The starting design is a 94-residue helical minibinder. Its target is a haloacid dehalogenase superfamily protein (subfamily IA, variant 3) from Eubacterium. All structures and binding outcomes here are computed, not measured in an assay.

Target sequence: MRNFKGAIFDLDGTLLDSMWIWDQIDIDFLAKRGFEVPEDYQRSIATMNSHETAVYTIKRFGLDEEPEELVREWLDMAKDAYANRLELKEGAYDYVRSLYEEGIRMSVATASDLELVLPALKRTGLFSMLDHVITVREVSRGKGFPDIYLESAARLGLDPGDCVVYEDILEGICAAKTGGFRTVAIREDCNSSSWEQIRKKADRSITSFRELISEGVTITI

Starting binder: HDLEEFVRRLAERLSSDSEDDAEELRQFLRSFMRRRRAASGSSSSSSGSGSDQEERDLEELSEFSPEEREEFQRALQRFMRQRRFAQALSELSQ

Here is the predicted structure of the unmutated complex.
Amino acid sequence: MRNFKGAIFDLDGTLLDSMWIWDQIDIDFLAKRGFEVPEDYQRSIATMNSHETAVYTIKRFGLDEEPEELVREWLDMAKDAYANRLELKEGAYDYVRSLYEEGIRMSVATASDLELVLPALKRTGLFSMLDHVITVREVSRGKGFPDIYLESAARLGLDPGDCVVYEDILEGICAAKTGGFRTVAIREDCNSSSWEQIRKKADRSITSFRELISEGVTITI
Amino acid sequence: HDLEEFVRRLAERLSSDSEDDAEELRQFLRSFMRRRRAASGSSSSSSGSGSDQEERDLEELSEFSPEEREEFQRALQRFMRQRRFAQALSELSQ
Repeated sequence: MRNFKGAIFDLDGTLLDSMWIWDQIDIDFLAKRGFEVPEDYQRSIATMNSHETAVYTIKRFGLDEEPEELVREWLDMAKDAYANRLELKEGAYDYVRSLYEEGIRMSVATASDLELVLPALKRTGLFSMLDHVITVREVSRGKGFPDIYLESAARLGLDPGDCVVYEDILEGICAAKTGGFRTVAIREDCNSSSWEQIRKKADRSITSFRELISEGVTITI
Repeated sequence: HDLEEFVRRLAERLSSDSEDDAEELRQFLRSFMRRRRAASGSSSSSSGSGSDQEERDLEELSEFSPEEREEFQRALQRFMRQRRFAQALSELSQ
């Protein structure tokens, strides 16, 4: 029935509704201390690492804390969100389950660390249906290049032409196409300004995984 | 609003801390520009010189439209946030 044998999924912004969490951590952290996030806060920290952000935040708000304490708290908030609260995108579980029941081999390819994402995959029920999870640390180049998708296909024992890559960003769609994969783009509001380019580049575009379930056919080339 | 100068300063800051971090930023920029050129229909084979290509990529930032600047800034922020937590996880798992 399916005209592909393998599926390679991005996680954040594709299977998992998680893109909002990064701003929410800053909102929640500052609210606990009686502050609203200032209009310029996100721009000010946009290119800082965790320690630099902590030093800046302590100075900005006059906090009586050490930078390491802030970094730990932000990380604990992220871990808690992934382990306990973040939800799958609409139809994602049912779609992955349908592929699993049909014998399609599947993986998750992520730019996030395994320690962060594994609890989310286990809690949502996806992990037991995946053949593997691969991170950018396991390949030479990040998601601007086909490396992670090629390695994932190899681990599935499949050629790229037999696999579909699911992604929410133009970078991933273009890289997957360069690697010889068919592509499905998922609408993510954080990437709305790029959506027209993404839609034109991908072999298929969807706003919900329910579209793939209700049609009974996932990809046509 | 000088995006080119902002990215140059960021690359310099990262190089002083870790050349690996600076290289990741350069790969991000190169990837972004490659996609932008492909989307515009412009055909350009990258020469072999990383220094020359990096300079051309940086110079193109100054030519971005307001929409392109916003898109790049969001992509850069996403890239930096992903790297930020990855580093923290590595440090805390020691």

The binder's helix 4 makes most of the contact: Arg81 pairs with the target's Asp23, while Phe85, Leu89 and Leu92 cover a surface including the target's Trp22 and Leu75. Helices 1 and 4 meet around the target's loop residue Thr47, and helix 2 reaches its Gly144 and Glu171. Each candidate is compared with the reference, the best design so far.

## Candidate 1

What happens when Leu10→Ile and Ala86→Leu are made together? In helix 1, Leu10 rests on the target's Thr47; in helix 4, Ala86 grazes its Asp113.

Result: The predicted effect is about neutral, so the starting design remains the reference. Leu86 lies against the target's Ser112 and Asp113, but Ile10 and binder Phe6 loosen their contact with Thr47. Gain and loss may cancel.

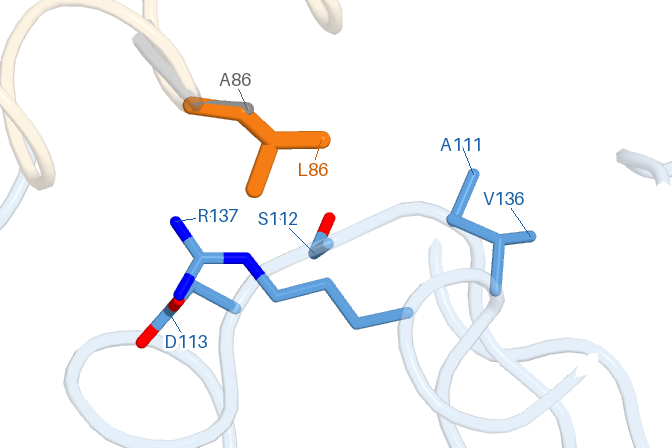
Ala86→Leu near the target's Ser112 and Asp113, with the old side chain gray, the new one orange and target residues blue. Each close-up shows one of several predicted models, with close polar atoms joined by dashes; the text goes by what most predictions agree on, which may be fewer bonds.

## Candidate 2

How does Arg74→Gln fare? This helix 4 arginine only brushes the target's Ser193.

Result: The candidate is predicted to bind better and becomes the reference. Gln74 hydrogen-bonds to Ser193, and binder Glu71 gains a bond to the target's Gln197. A shorter, neutral amide probably fits this polar patch more readily.

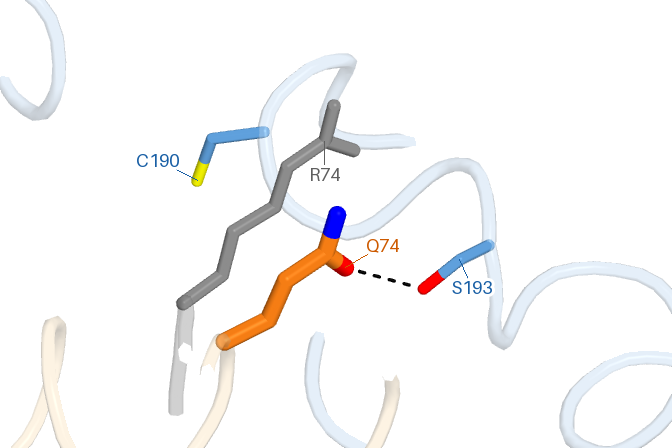
Arg74→Gln beside the target's Cys190 and Ser193.

## Candidate 3

What follows from Arg13→Phe with Ala86→Met? Arg13, in helix 1, forms a salt bridge with the target's Glu52, while Ala86 skims its Asp113 and Arg137.

Result: The predicted effect is negative, and both are discarded. Met86 reaches the target's Ser112, Asp113 and Leu116, but Phe13 only grazes Thr47. Losing the salt bridge is a plausible cause, though neither substitution is tried alone.

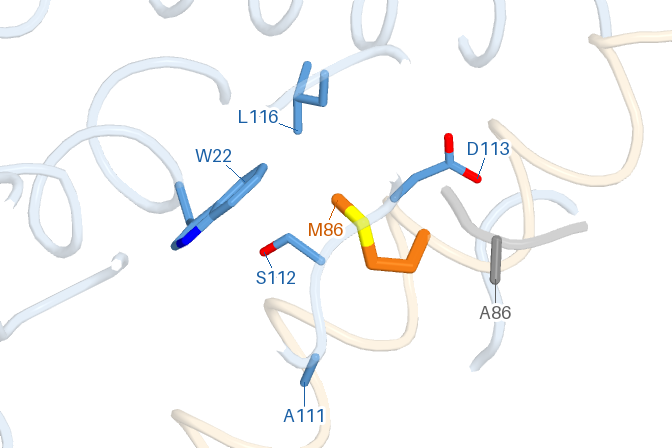
Ala86→Met near the target's Ser112, Asp113 and Leu116.

## Candidate 4

What does Phe32→Gln do? Phe32, in helix 2, has only glancing contact with the target's Glu171.

Result: Predicted binding is far worse, and the substitution is rejected. The binder cannot be placed reliably on the target. So faint a contact does not explain this; the ring may instead support the binder's own fold.

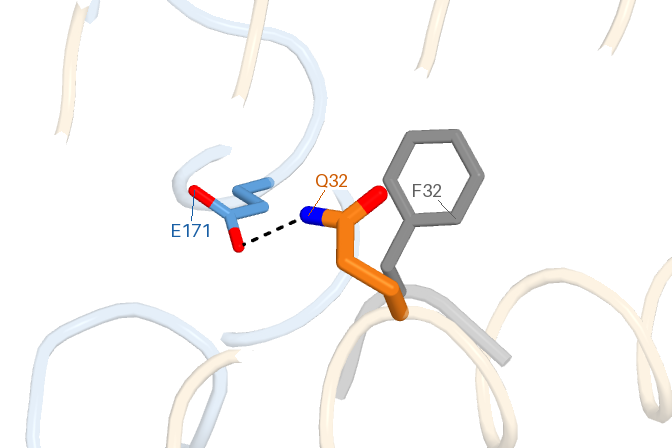
Phe32→Gln with the target's Glu171.

## Candidate 5

Does Ala88→Gly matter? Ala88 sits in helix 4, just within reach of the target's Ser50, Val71 and Leu75.

Result: This candidate is predicted to bind worse and is dropped. Gly88 keeps the same faint contacts, so the likelier cause is glycine's flexibility, which tends to destabilize helices.

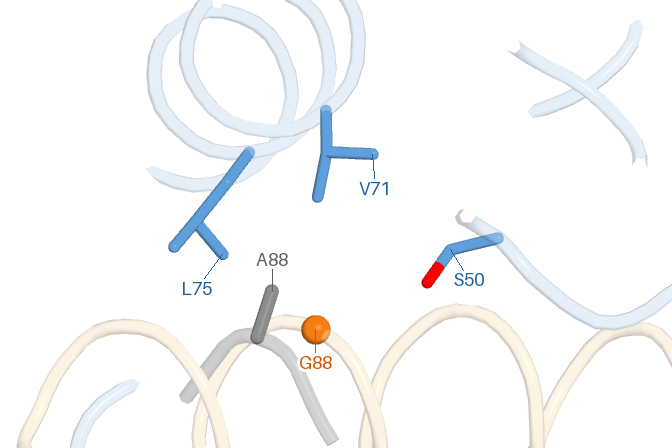
Ala88→Gly near the target's Ser50, Val71 and Leu75.

## Candidate 6

What comes of Leu76→Phe? In the current reference, this helix 4 leucine has no consistent contact with the target.

Result: The predicted effect is strongly positive, making this the new reference. Phe76 settles against the target's Thr47, as does binder Arg9, which also hydrogen-bonds to the backbone of the target's Ser44. The larger ring probably fills space beside the loop that leucine leaves open.

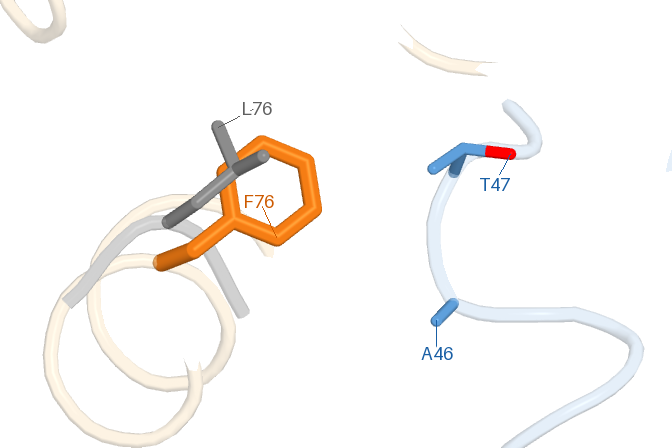
Leu76→Phe beside the target's Ala46 and Thr47.

## Candidate 7

How does binding respond to Leu92→Glu? Near the end of helix 4, Leu92 lies against the target's Glu68, Val71 and Arg72.

Result: Predicted binding hardly changes, and leucine stays. Glu92 forms a salt bridge with the target's Lys79 but also approaches its Glu115. Repulsion and lost nonpolar contact may offset the attraction.

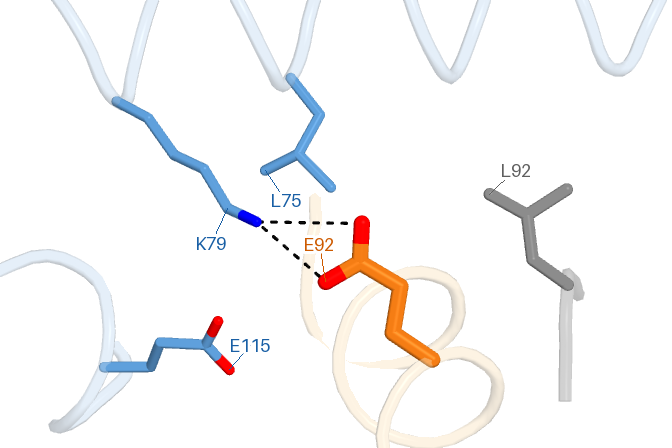
Leu92→Glu near the target's Leu75, Lys79 and Glu115, with the old binder laid onto the new pose.

## Candidate 8

What about Arg9→Tyr, in helix 1? Arg9 leans on the target's Thr47 and hydrogen-bonds to the backbone of its Ser44.

Result: The candidate is predicted to bind worse, so arginine remains. Tyr9 still meets Thr47 but bonds to that residue's backbone instead of Ser44's. A flexible, charged side chain may suit this site better than a rigid ring.

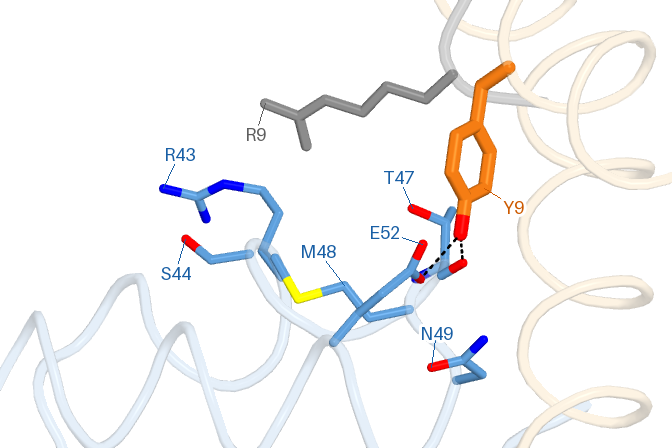
Arg9→Tyr near the target's Ser44 and Thr47.

## Candidate 9

How do Leu10→Met and Arg35→Met fare together? Leu10 now just brushes the target's Thr47. Arg35, in helix 2, lies along its Leu170, Glu171 and Cys174, forming a salt bridge with Glu171.

Result: Their predicted effect is negative, and neither is kept. Met35 retains the packing without the salt bridge, Met10 makes no lasting contact, and binder Gln74 loses its bonds to the target's Ser192. These uncompensated losses may explain it, but either substitution could be responsible.

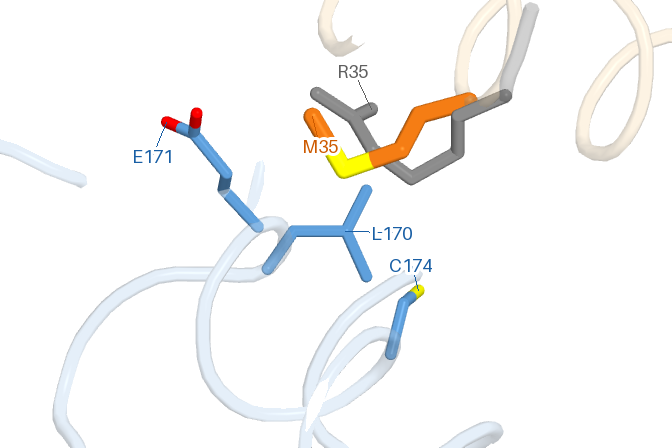
Arg35→Met beside the target's Leu170, Glu171 and Cys174.

## Candidate 10

What does Gln82→Leu change? From helix 4, Gln82 lightly contacts the target's Asp12, Ala111 and Ser112.

Result: The predicted effect is essentially nil, leaving the reference unchanged. Leu82 fits against the target's Asp12, Met19 and Ala111, while binder Glu91 loses contact with its His51. Covering a charged aspartate may cost what the added packing gains.

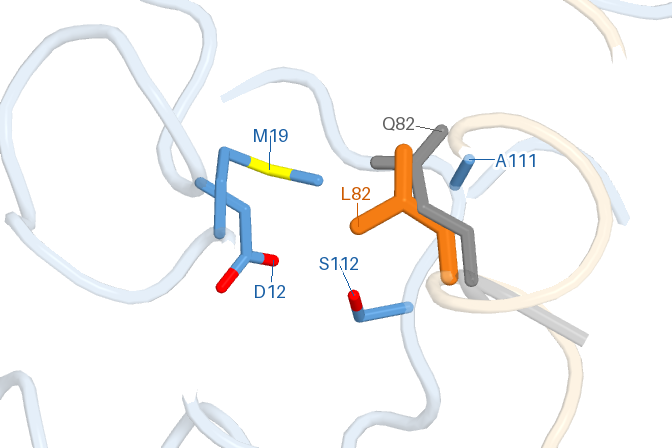
Gln82→Leu among the target's Asp12, Met19, Ala111 and Ser112.

## Candidate 11

What happens with Leu10→Phe alone? Leu10 makes only marginal contact with the target's Thr47.

Result: Binding is predicted to be worse, and leucine is retained. Phe10 finds no stable target contact. Since the isoleucine and methionine candidates also bring no gain, this position may mainly serve the binder's internal packing.

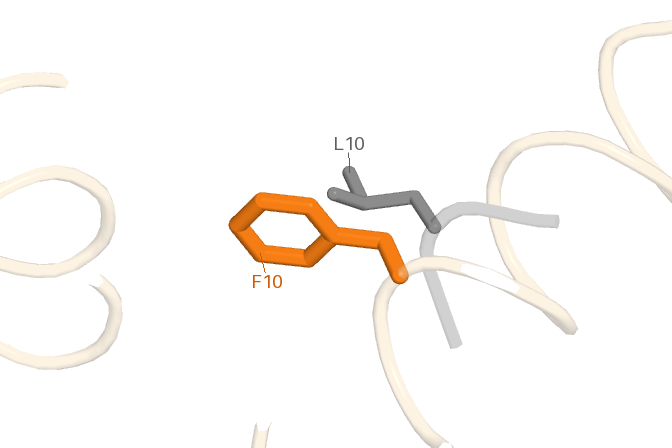
Leu10→Phe, with no target residue close enough to be drawn.

## Candidate 12

What results from Gln27→Leu plus Glu71→Phe? Gln27, in helix 2, rests against the target's Arg141; Glu71, in helix 4, hydrogen-bonds to its Gln197.

Result: The pair is predicted to bind worse and is set aside. Leu27 adds contact with the target's Phe145, and Phe71 covers its Ser193 and Gln197. However, the bond to Gln197 disappears, as do binder Gln74's bonds to the target's Ser192. Packing seems a poor replacement for this polar network, though the substitutions cannot be judged separately.

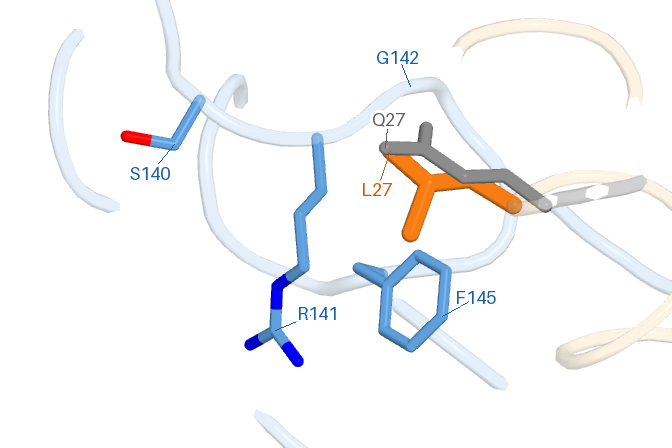
Gln27→Leu near the target's Arg141 and Phe145.

## Candidate 13

What do Arg35→Trp and Phe85→Met do together? Arg35 pairs with the target's Glu171 and touches its Leu170 and Cys174. Phe85, in helix 4, contacts its Leu75, Lys79, Asp113 and Leu116.

Result: The predicted effect is positive, and both enter the reference. Trp35 spreads over the target's Glu171, Cys174 and Ala175 and hydrogen-bonds to its Gly144 backbone, perhaps compensating for the salt bridge as Met35 could not. Flexible Met85 nestles among the target's nonpolar Trp22, Leu75 and Ala78. Either or both may supply the gain.

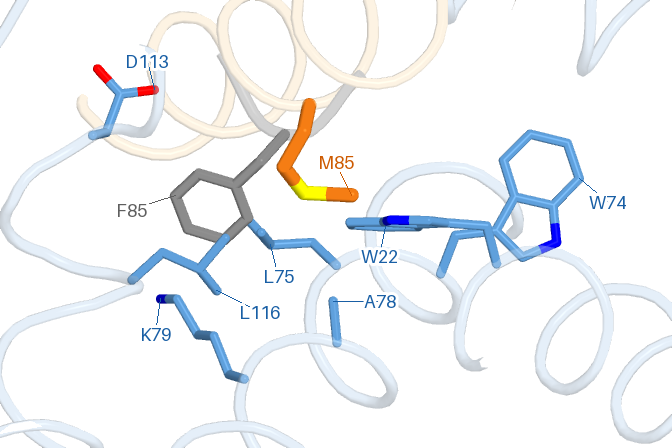
Phe85→Met among the target's Trp22, Leu75 and Ala78.

## Candidate 14

Does Arg34→Ile make a difference? Arg34, in helix 2, has no persistent target contact.

Result: The candidate is predicted to bind about as well and is not adopted. Ile34 likewise stays clear of the target, and small gains and losses elsewhere apparently balance.

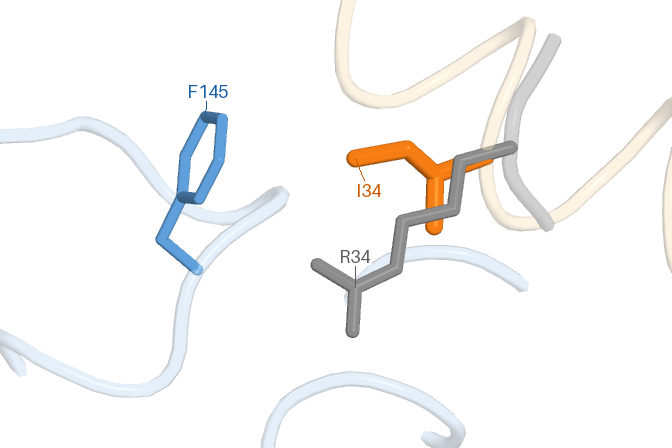
Arg34→Ile with the target's Phe145.

## Candidate 15

How does Val7→Ser affect binding? Val7 sits in helix 1 without regularly touching the target.

Result: The predicted effect is negligible, so valine stays. Ser7 also remains outside the interface, which probably explains the tolerance.

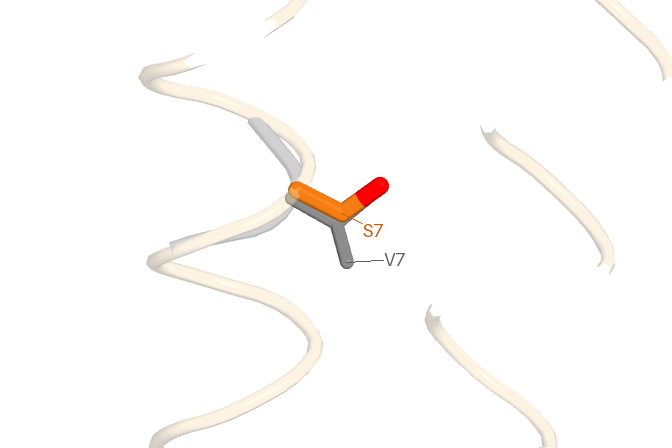
Val7→Ser, with no target residue near enough to be drawn.

## Candidate 16

What follows from Glu24→Arg with Ala86→Ser? Glu24, in helix 2, holds no steady contact, and Ala86 grazes the target's Asp113.

Result: Predicted binding is much the same, and the reference stands. Arg24 hydrogen-bonds to the target's Val136 backbone and Ser86 to its Asp113. These bonds may merely replace bonds to water.

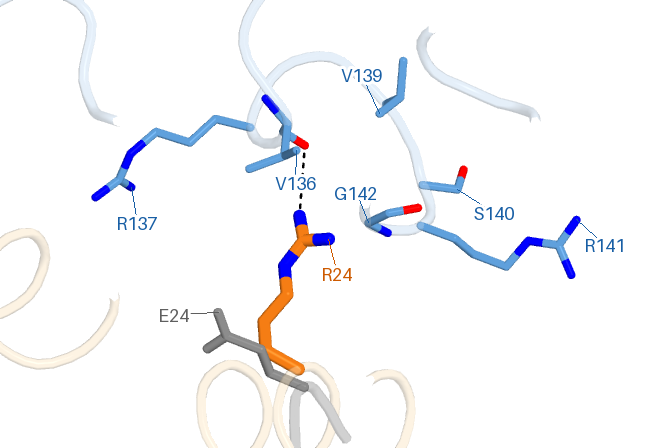
Glu24→Arg near the target's Val136 and Arg137.

## The resulting design

The best design is candidate 13, carrying Arg35→Trp, Arg74→Gln, Leu76→Phe and Phe85→Met. It is predicted to bind far better than the start, with a confidently modelled interface.

Final binder: HDLEEFVRRLAERLSSDSEDDAEELRQFLRSFMRWRRAASGSSSSSSGSGSDQEERDLEELSEFSPEEREEFQQAFQRFMRQRRMAQALSELSQ

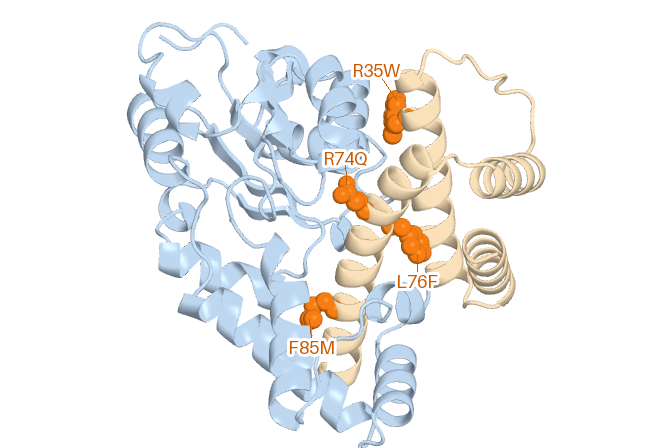
The final complex, with the target pale blue, the binder pale orange and side chains that differ from the start as orange spheres.

## What this target wants

The predictions favor an aromatic ring at binder position 76 against the target's Thr47, with Arg9 and Arg13 alongside. They favor polar Gln74 and Glu71 facing the target's Ser192, Ser193 and Gln197. Trp35 and Met85 are favored as a pair, with Met85, Leu89 and Leu92 surrounding the target's Leu75.

Helix 4 also carries arginines that are never substituted here: Arg78 pairs with the target's Asp10 and Asp168, Arg81 pairs with its Asp23, and Arg84 bonds to the backbone of its Ile45, Ala46 and Met48.

The predictions argue against glutamine at binder position 32, glycine at 88, tyrosine at 9 and phenylalanine at 10, and more tentatively against trading salt bridges or hydrogen bonds for packing alone. Added contacts at positions 24, 82 and 86 bring no predicted gain in these candidates, while Phe32 suggests that a residue can matter greatly with little target contact.